A histidine at the edge of a β-sheet was the most distinctive feature of this site, on an SH3 domain-containing protein from Flavobacterium. A 69-residue minibinder laid its first strand along that sheet and hydrogen-bonded to the histidine with an aspartate and a tyrosine. Nothing here was measured: every structure and every effect on binding is a prediction.

Target sequence: MIKSILTFLFLALVFGSANAQIGEQYIVASPTVSLRSGEGKSFALVATLSKNDVVQVVNTNKNGWWYVDFKGTKGYLIAQFIKKRSNDGWLPKQYETGDTPTCDQVKAEYDTNLDNHLKVTVNSSTDVMLKLMKKQSDGDVCIRTVFIESGDYTLIKNIPEGKYYLKIAYGKDWREKHIDGKCTGRFIENAQYEIGKERLNYKIVQLSNRVDVPSYSLSLGNRAKEGVDASFNTETISEEEFNK

Starting binder: MSNENQLLADRYYLIGVPLDEDDPDNIVWIKFYATMPPSFSEEDEEELVDEMVEIAKKIAKRMKAAEEA

Modelled complex:
Amino acid sequence: MIKSILTFLFLALVFGSANAQIGEQYIVASPTVSLRSGEGKSFALVATLSKNDVVQVVNTNKNGWWYVDFKGTKGYLIAQFIKKRSNDGWLPKQYETGDTPTCDQVKAEYDTNLDNHLKVTVNSSTDVMLKLMKKQSDGDVCIRTVFIESGDYTLIKNIPEGKYYLKIAYGKDWREKHIDGKCTGRFIENAQYEIGKERLNYKIVQLSNRVDVPSYSLSLGNRAKEGVDASFNTETISEEEFNK
Amino acid sequence: MSNENQLLADRYYLIGVPLDEDDPDNIVWIKFYATMPPSFSEEDEEELVDEMVEIAKKIAKRMKAAEEA
């Protein structure tokens, strides 16, 4: 009888420790936790996290110091102070390249008189949810939200004249939940959220016997043309900022 | 994935040239497409467009010759 209990406990420990943590979201369960440059309290403090802060697990080890990503900042923390983030009530949604989320409350804007595009190619191992943000003096608005599968591309067409920037979510396993009457989405695996620093200027230039129509090609994960200095610069943002 | 991202400017140029020199109101519109780095200067772009205009004139002459055949 005692041997049977010990065997069951060994199987549970092996299963629970080996395969569920890398790339998953965890939250800080303690009031604070220190993020450090190395595996130990003697290493330099990189950041101080607070209860309910979300981290992505990059790597684990048996010494209890896990390597995590907090809003683009990587460091080591004591794993006993974090717990797996709950996905209760988050429903999987299977979108295809070019889809807009069905629960998206964004009022999409199109100008069907304009033959323009933003081409988006995803070379990363993650899927992408991309928001086209229009600059406005009375507050920026999202006019298009588009899903792109890993290894695929799409053309976002008929973009009204204006100045734009991008918010980009990367990850796997897109899920949605209604929170405060609003449908909210997130990736639950390998999630990262970014804002583009570049402006996209969709202003038509009309001259005598000449019309210039601007468009853009974005390549995420790998540069489309090697030897060309055309970097797309981003800044990491929170899930909350992505969803604004 | 962030440091390997690339943004290129795609440009459509619609260039109008007369189909027939004797009828300047008969304009053919020729569409050009170019992809360029964002560092491509306004001066470089204007030089490119000048060459596109010359190509458009050659195309218009070929179109007129085909109509007359």
């Amino acid at each position: 009888m005692i041997k049977s209990i010990l065997t069951f406990l060994f199987l549970a420990l092996v299963f629970g420790s080996a395969n569920a943590q890398i790339g998953e979201q965890y939250i800080v369960a303690s009031p604070t936790v220190s993020l450090r440059s190395g595996e130990g309290k003697s290493f330099a403090l990189v950041a101080t996290l607070s209860k309910n802060d979300v981290v992505q697990v990059v790597n684990t080890n048996k010494n209890g110091w896990w390597y995590v990503d907090f809003k683009g900042t990587k460091g080591y923390l004591i794993a006993q102070f974090i717990k797996k983030r709950s996905n209760d009530g988050w429903l999987p949604k299977q979108y295809e390249t070019g889809d807009t989320p069905t629960c998206d409350q964004v009022k999409a804007e199109y100008d069907t008189n304009l033959d323009n595009h933003l081409k988006v190619t995803v070379n990363s191992s993650t899927d992408v949810m991309l928001k086209l943000m229009k600059k406005q003096s009375d507050g920026d608005v999202c006019i298009r939200t588009v899903f792109i599968e890993s290894g695929d591309y799409t053309l976002i067409k008929n973009i009204p004249e204006g100045k734009y920037y991008l918010k980009i979510a990367y990850g796997k396993d897109w899920r949605e939940k209604h929170i405060d009457g609003k449908c909210t989405g997130r990736f639950i695996e390998n999630a990262q959220y970014e804002i583009g620093k570049e402006r996209l200027n969709y202003k038509i230039v009309q001259l005598s016997n000449r019309v210039d129509v601007p468009s853009y090609s974005l390549s995420l994960g790998n540069r489309a043309k090697e030897g060309v200095d055309a970097s797309f610069n981003t800044e990491t943002i929170s899930e909350e900022e992505f969803n604004k | 994935m962030s440091n390997e991202n690339q943004l290129l400017a795609d440009r459509y140029y619609l260039i109008g040239v007369p189909l027939d020199e004797d009828d300047p109101d008969n304009i053919v519109w020729i569409k050009f497409y170019a992809t360029m780095p964002p560092s491509f200067s306004e001066e470089d772009e204007e030089e490119l467009v000048d060459e596109m205009v010359e190509i458009a004139k050659k195309i218009a002459k070929r179109m007129k010759a085909a109509e007359e055949a």

Binder residues 6 to 16 ran antiparallel to target residues 219 to 209, paired through the backbone. Binder N5 and L7 lay against a largely hydrophobic target patch that included Y216, L218, L220 and F232, while the binder's first helix reached target R210. Each design was made from the best one so far, called the parent, and compared with it.

The first design combined L8Y, D10T and Y12K along the pairing strand. L8 had rested against target K225, D10 had hydrogen-bonded to target H117 and S217, and Y12 had also bonded to H117. Predicted affinity was about the same, so the parent stayed. All three positions kept their backbone pairing but gave up those contacts. K12 formed a salt bridge with target D115, which lost its bridge to binder K31. Gains and losses may have cancelled out.

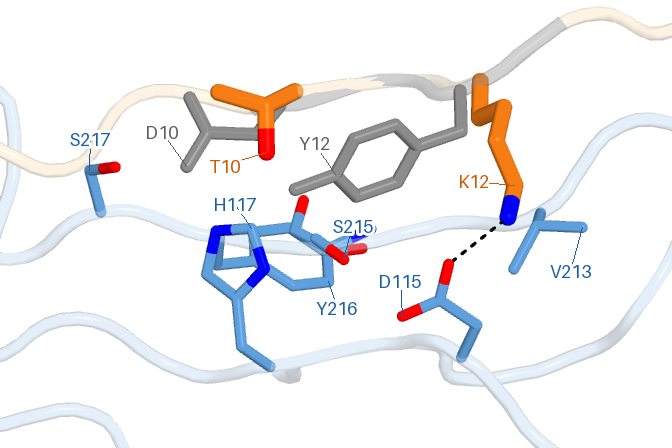
D10T and Y12K near target D115, H117, V213 and S215, with old side chains in gray, new ones in orange and target residues in blue. These views use one predicted model apiece and draw its polar contacts as dashes; the text goes by what most predictions agree on, which may be fewer bonds.

Next, L8Y was made alone, replacing the leucine that touched target K225 and paired with S217. Predicted binding was weaker, and the mutation was dropped. The tyrosine kept the backbone bond but lay against target V228 and A230, and binder Q6 lost contact with target R223. The larger ring may have sat less comfortably beside this target loop, a cost the other mutations in the first design could have masked.

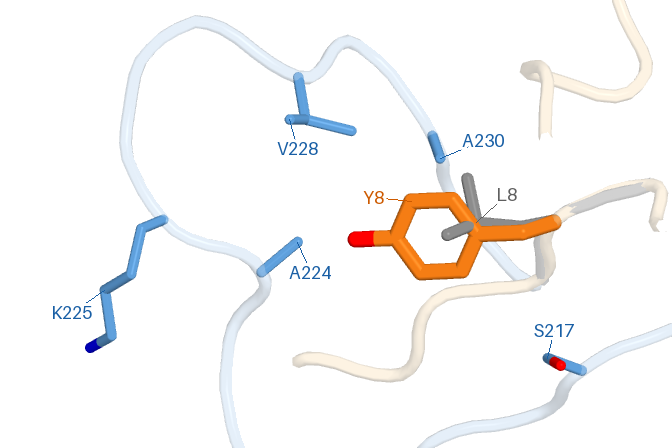
L8Y with target S217, A224, K225, V228 and A230.

R11Q changed a mid-strand arginine that lay against target P214 and hydrogen-bonded to the backbone of S215. The result was a much lower predicted affinity, and R11 was retained. Glutamine only grazed target D212, V213 and P214. Being shorter, it lacked arginine's reach, but the loss of positive charge near the acidic D212 may have mattered more.

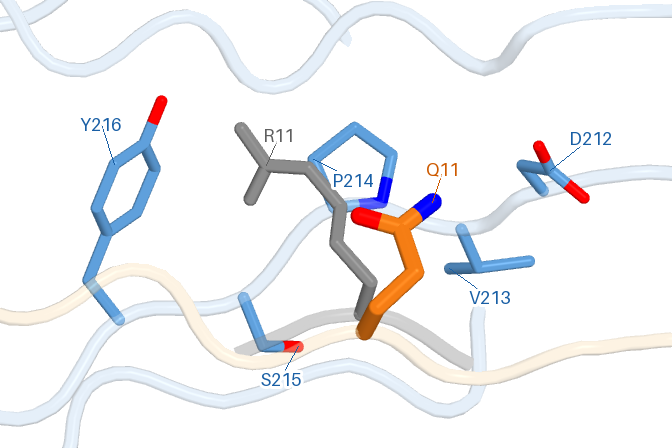
R11Q alongside target D212, V213, P214, S215 and Y216.

In a binder loop outside the pairing strand, P38L replaced a proline that touched target A230. Predicted affinity was higher, and this design became the parent. The leucine settled against target E198 and Y216, both also contacted by binder L7. It probably extended that nonpolar cluster by covering more of the aromatic ring and the glutamate's aliphatic stem.

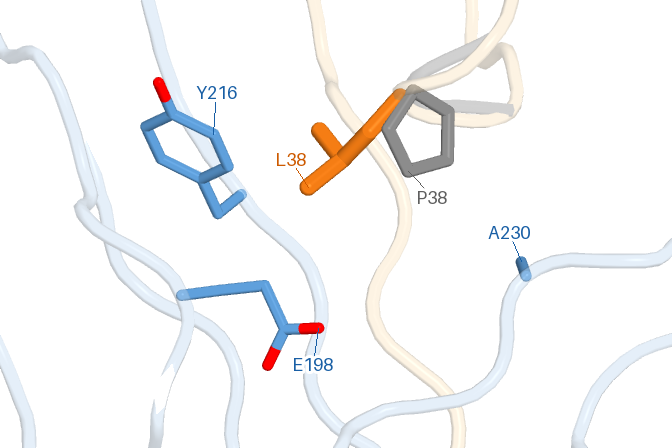
P38L with target E198, Y216 and A230.

L7H, D10E and I15M were then introduced together on the pairing strand. L7 had nestled among target E198, L200, Y216, L218 and F232, D10 had bonded to target H117 and S217, and I15 had only brushed target N209. Predicted binding was far weaker, and none was kept. The binder could not be placed reliably on the target, so there were no new contacts to interpret. A polar histidine in leucine's greasy site is a reasonable suspect, although it was never tested alone.

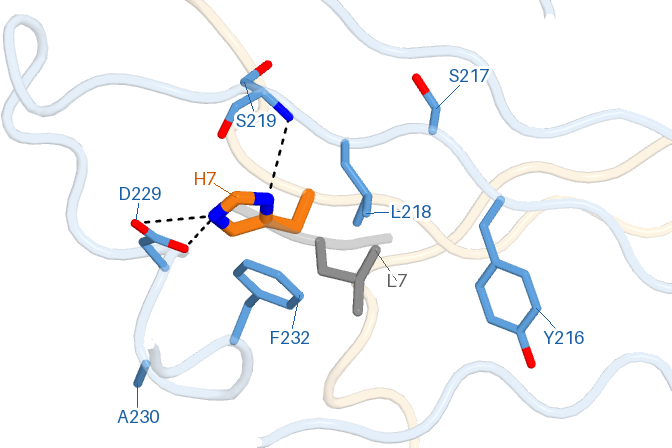
L7H among target residues including Y216, L218, A230 and F232.

D50N removed a charge from the first helix, at a position with no lasting contact with the target. It left predicted affinity essentially unchanged and was not adopted. The asparagine also stayed clear of the target. An unfavorable approach between binder E45 and target D212 disappeared, apparently with little benefit.

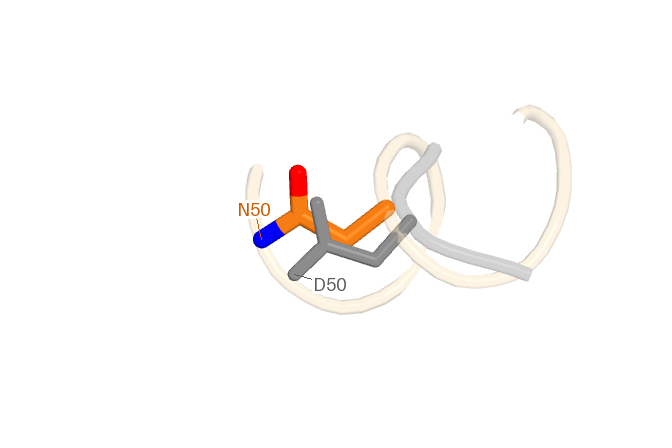
D50N, with no target residue near enough to be drawn.

Near the binder's N-terminus, E4P replaced a loop glutamate that touched target N222 and made backbone hydrogen bonds with N222 and R223. There was no clear change in predicted binding, and the parent stood. Proline, which has no backbone NH to donate, lost those bonds and merely skimmed target S219. This suggests that the loop-to-loop contact contributed little.

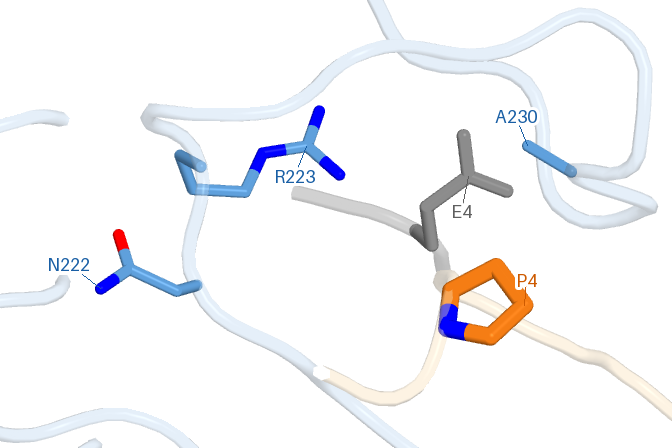
E4P near target N222, R223 and A230.

G16S added a side chain at the far end of the pairing strand, where glycine made a backbone bond with target N209. Predicted affinity came out much lower, so glycine stayed. Serine preserved the bond and binder I15 gained contact with target R210, but binder W29 came away from N209 and binder K31 lost its salt bridge to target D115. The position may need glycine's small size or backbone freedom to keep the binder's second strand seated.

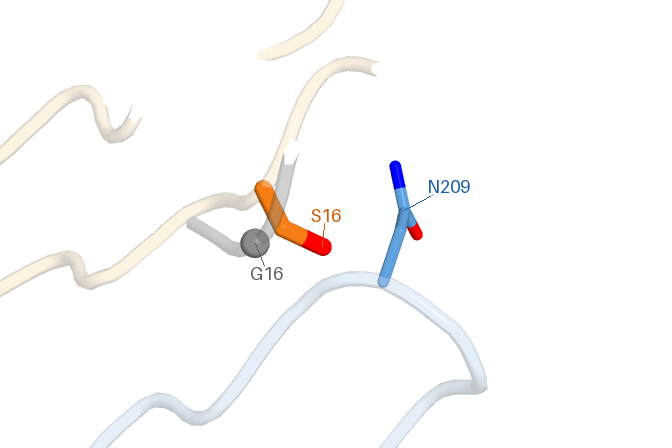
G16S beside target N209.

Another design carried L8D, D10E and Y12L. In the parent, L8 touched target K225 and A230, D10 bonded to H117 and S217, and Y12 leaned on H117 and V213. Predicted binding held roughly level, and the mutations were not carried forward. The longer E10 still hydrogen-bonded to H117, L12 still touched V213, and D8 kept only its backbone bond. Several neighboring contacts were lost, including the K31 salt bridge, but the strand pairing survived, which may explain the tolerance.

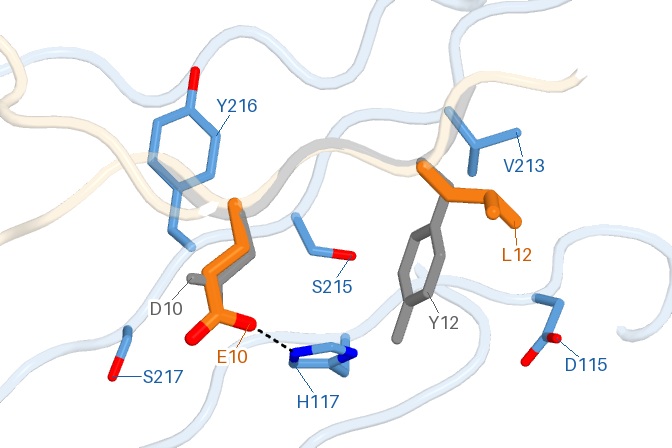
D10E and Y12L with target D115, H117, V213 and S215 to S217.

E4K, D10E and R11K altered the glutamate beside target N222, the aspartate bonded to H117 and S217, and the arginine lying on P214. This combination made little difference to predicted affinity, leaving the parent in place. E10 again reached H117, while both lysines made only glancing contacts. Lysine at position 11 thus lost much the same contacts as glutamine had, without the large penalty. That points to positive charge as the useful property, though the accompanying mutations leave some doubt.

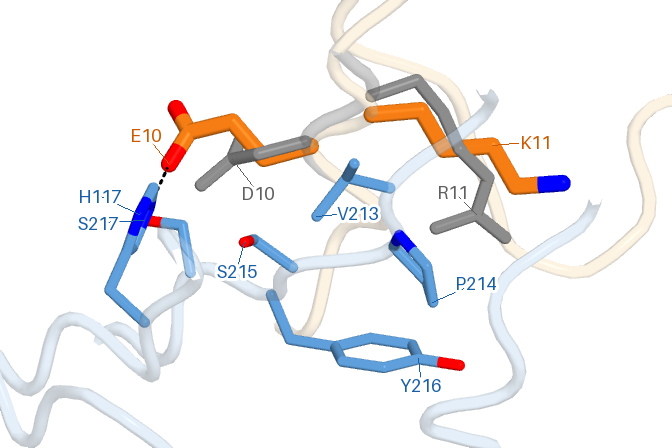
D10E and R11K near target H117 and V213 to S217.

The next design combined E4D, D10T and Y13N. Besides the residues facing target N222 and H117, it changed a strand tyrosine that rested on target D212. Predicted binding was much weaker, and the design was set aside. D4 touched target G221 and N222, T10 lost the bonds to H117 and S217, N13 hydrogen-bonded to D212, and binder L7 slipped off target L200. Since D10T and other changes at position 4 had appeared in neutral designs, losing the ring at position 13 is the likeliest cause, but it was not isolated.

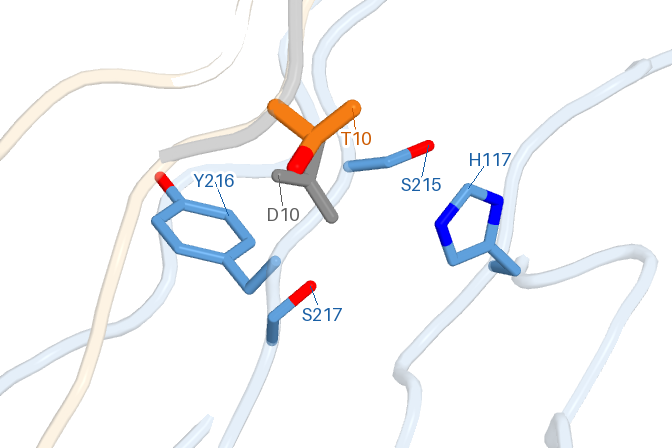
D10T with target H117, S215, Y216 and S217.

N5H, P37L and V49E were spread across the binder. Loop residue N5 had lain against target L220 and F232, loop residue P37 had hardly reached target V228 to A230, and V49 on the helix had touched target R210. Together they gave a far lower predicted affinity and were discarded. H5 added hydrogen bonds to target Y170 and E194, L37 met V228 and A230, and E49 formed a salt bridge with R210. However, E49 also sat near the like-charged target D212, binder E46 lost its own bridge to R210, and binder R11 lost its bond to target S215. Crowded negative charge may have outweighed the gains, although either loop mutation could share the blame.

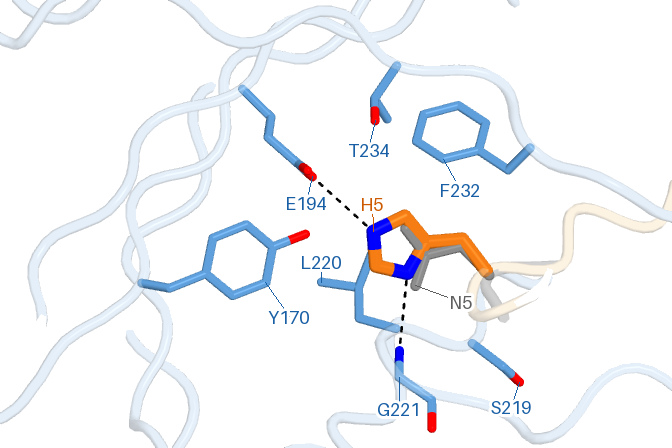
N5H among target residues including Y170, E194, L220 and F232.

Y12R was tried with M52Y and I55E. Y12 had touched target H117 and V213, whereas the two helix residues had no persistent target contact. Predicted binding was stronger, and all three mutations passed into the new parent. R12 stayed against V213 and engaged target D115 through both a salt bridge and a hydrogen bond to its backbone, while the bridge from binder K31 was lost. Elsewhere, binder M1 met target Q192 and binder L7 left target L200. Arginine's fuller grip on D115, compared with lysine's earlier, is a plausible explanation. Y52 and E55 remained off the interface, but an indirect contribution cannot be excluded.

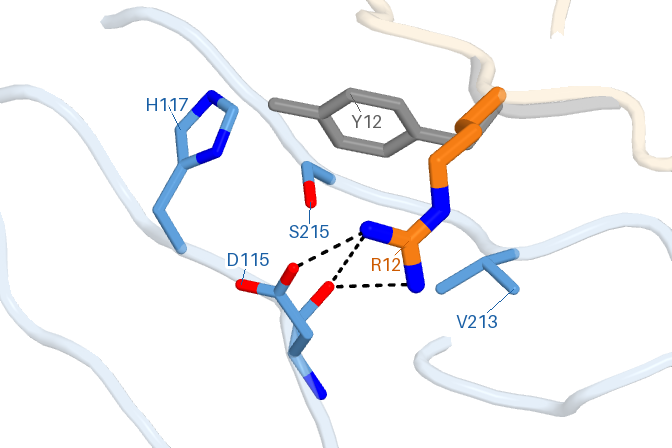
Y12R with target D115, H117, V213 and S215.

M1L replaced the N-terminal methionine that now touched target Q192. Predicted affinity hardly moved, and methionine was kept. Leucine reached target Y170 as well as Q192, binder Q6 gained a bond to the backbone of target A224, and binder E4 left target N222. Such exchanges near a probably mobile terminus seemed to count for little.

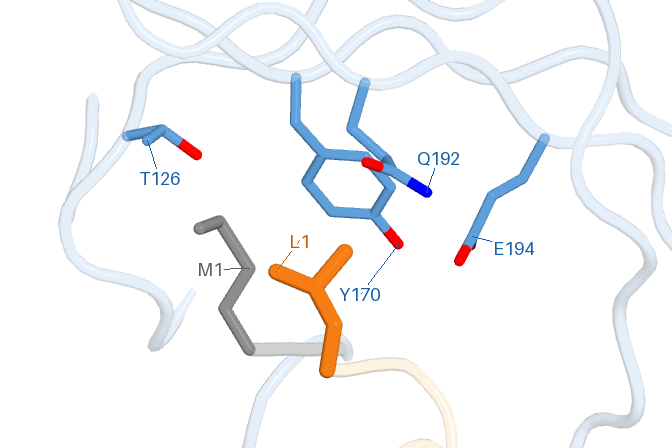
M1L near target T126, Y170, Q192 and E194.

L38Y returned to the loop leucine lying against target E198 and Y216. Predicted binding was comparable to the parent's, so leucine remained. Tyrosine kept both contacts and also touched target R199, hydrogen-bonding to its backbone. Either large side chain apparently covered the patch adequately, and the added bond may only have replaced one to water.

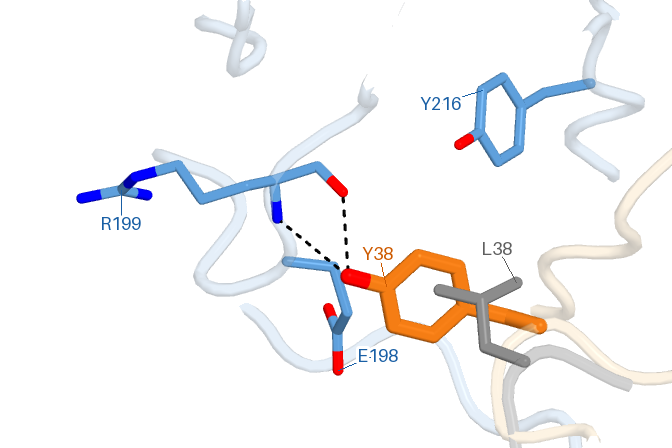
L38Y with target E198, R199 and Y216.

The best design overall carried Y12R, P38L, M52Y and I55E, and its predicted affinity was much higher than that of the starting binder, with a confidently modelled interface.

Final binder: MSNENQLLADRRYLIGVPLDEDDPDNIVWIKFYATMPLSFSEEDEEELVDEYVEEAKKIAKRMKAAEEA

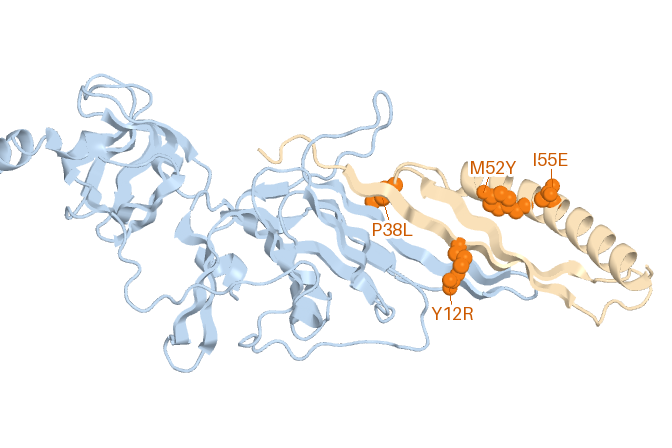
The whole final complex, with the target in pale blue, the binder in pale orange and side chains that differ from the start as orange spheres.

For this target, the predictions favored a binder strand paired with target residues 209 to 219, with leucine at position 7 and a large side chain such as leucine or tyrosine at position 38 covering target Y216. Along the strand, they favored a positive residue at 11, tyrosine at 13 against target D212, glycine at 16, and arginine at 12 facing target D115. The evidence for positions 7, 12 and 13 came only from combined mutations. Aspartate or glutamate at 10 could reach target H117, and positions 1, 4 and 50 were forgiving.

The changes to avoid were glutamine at 11, serine at 16 and tyrosine alone at 8, along with, less certainly, a polar residue at 7, a small one at 13 and an extra acid near target D212. New hydrogen bonds did not by themselves bring stronger predicted binding.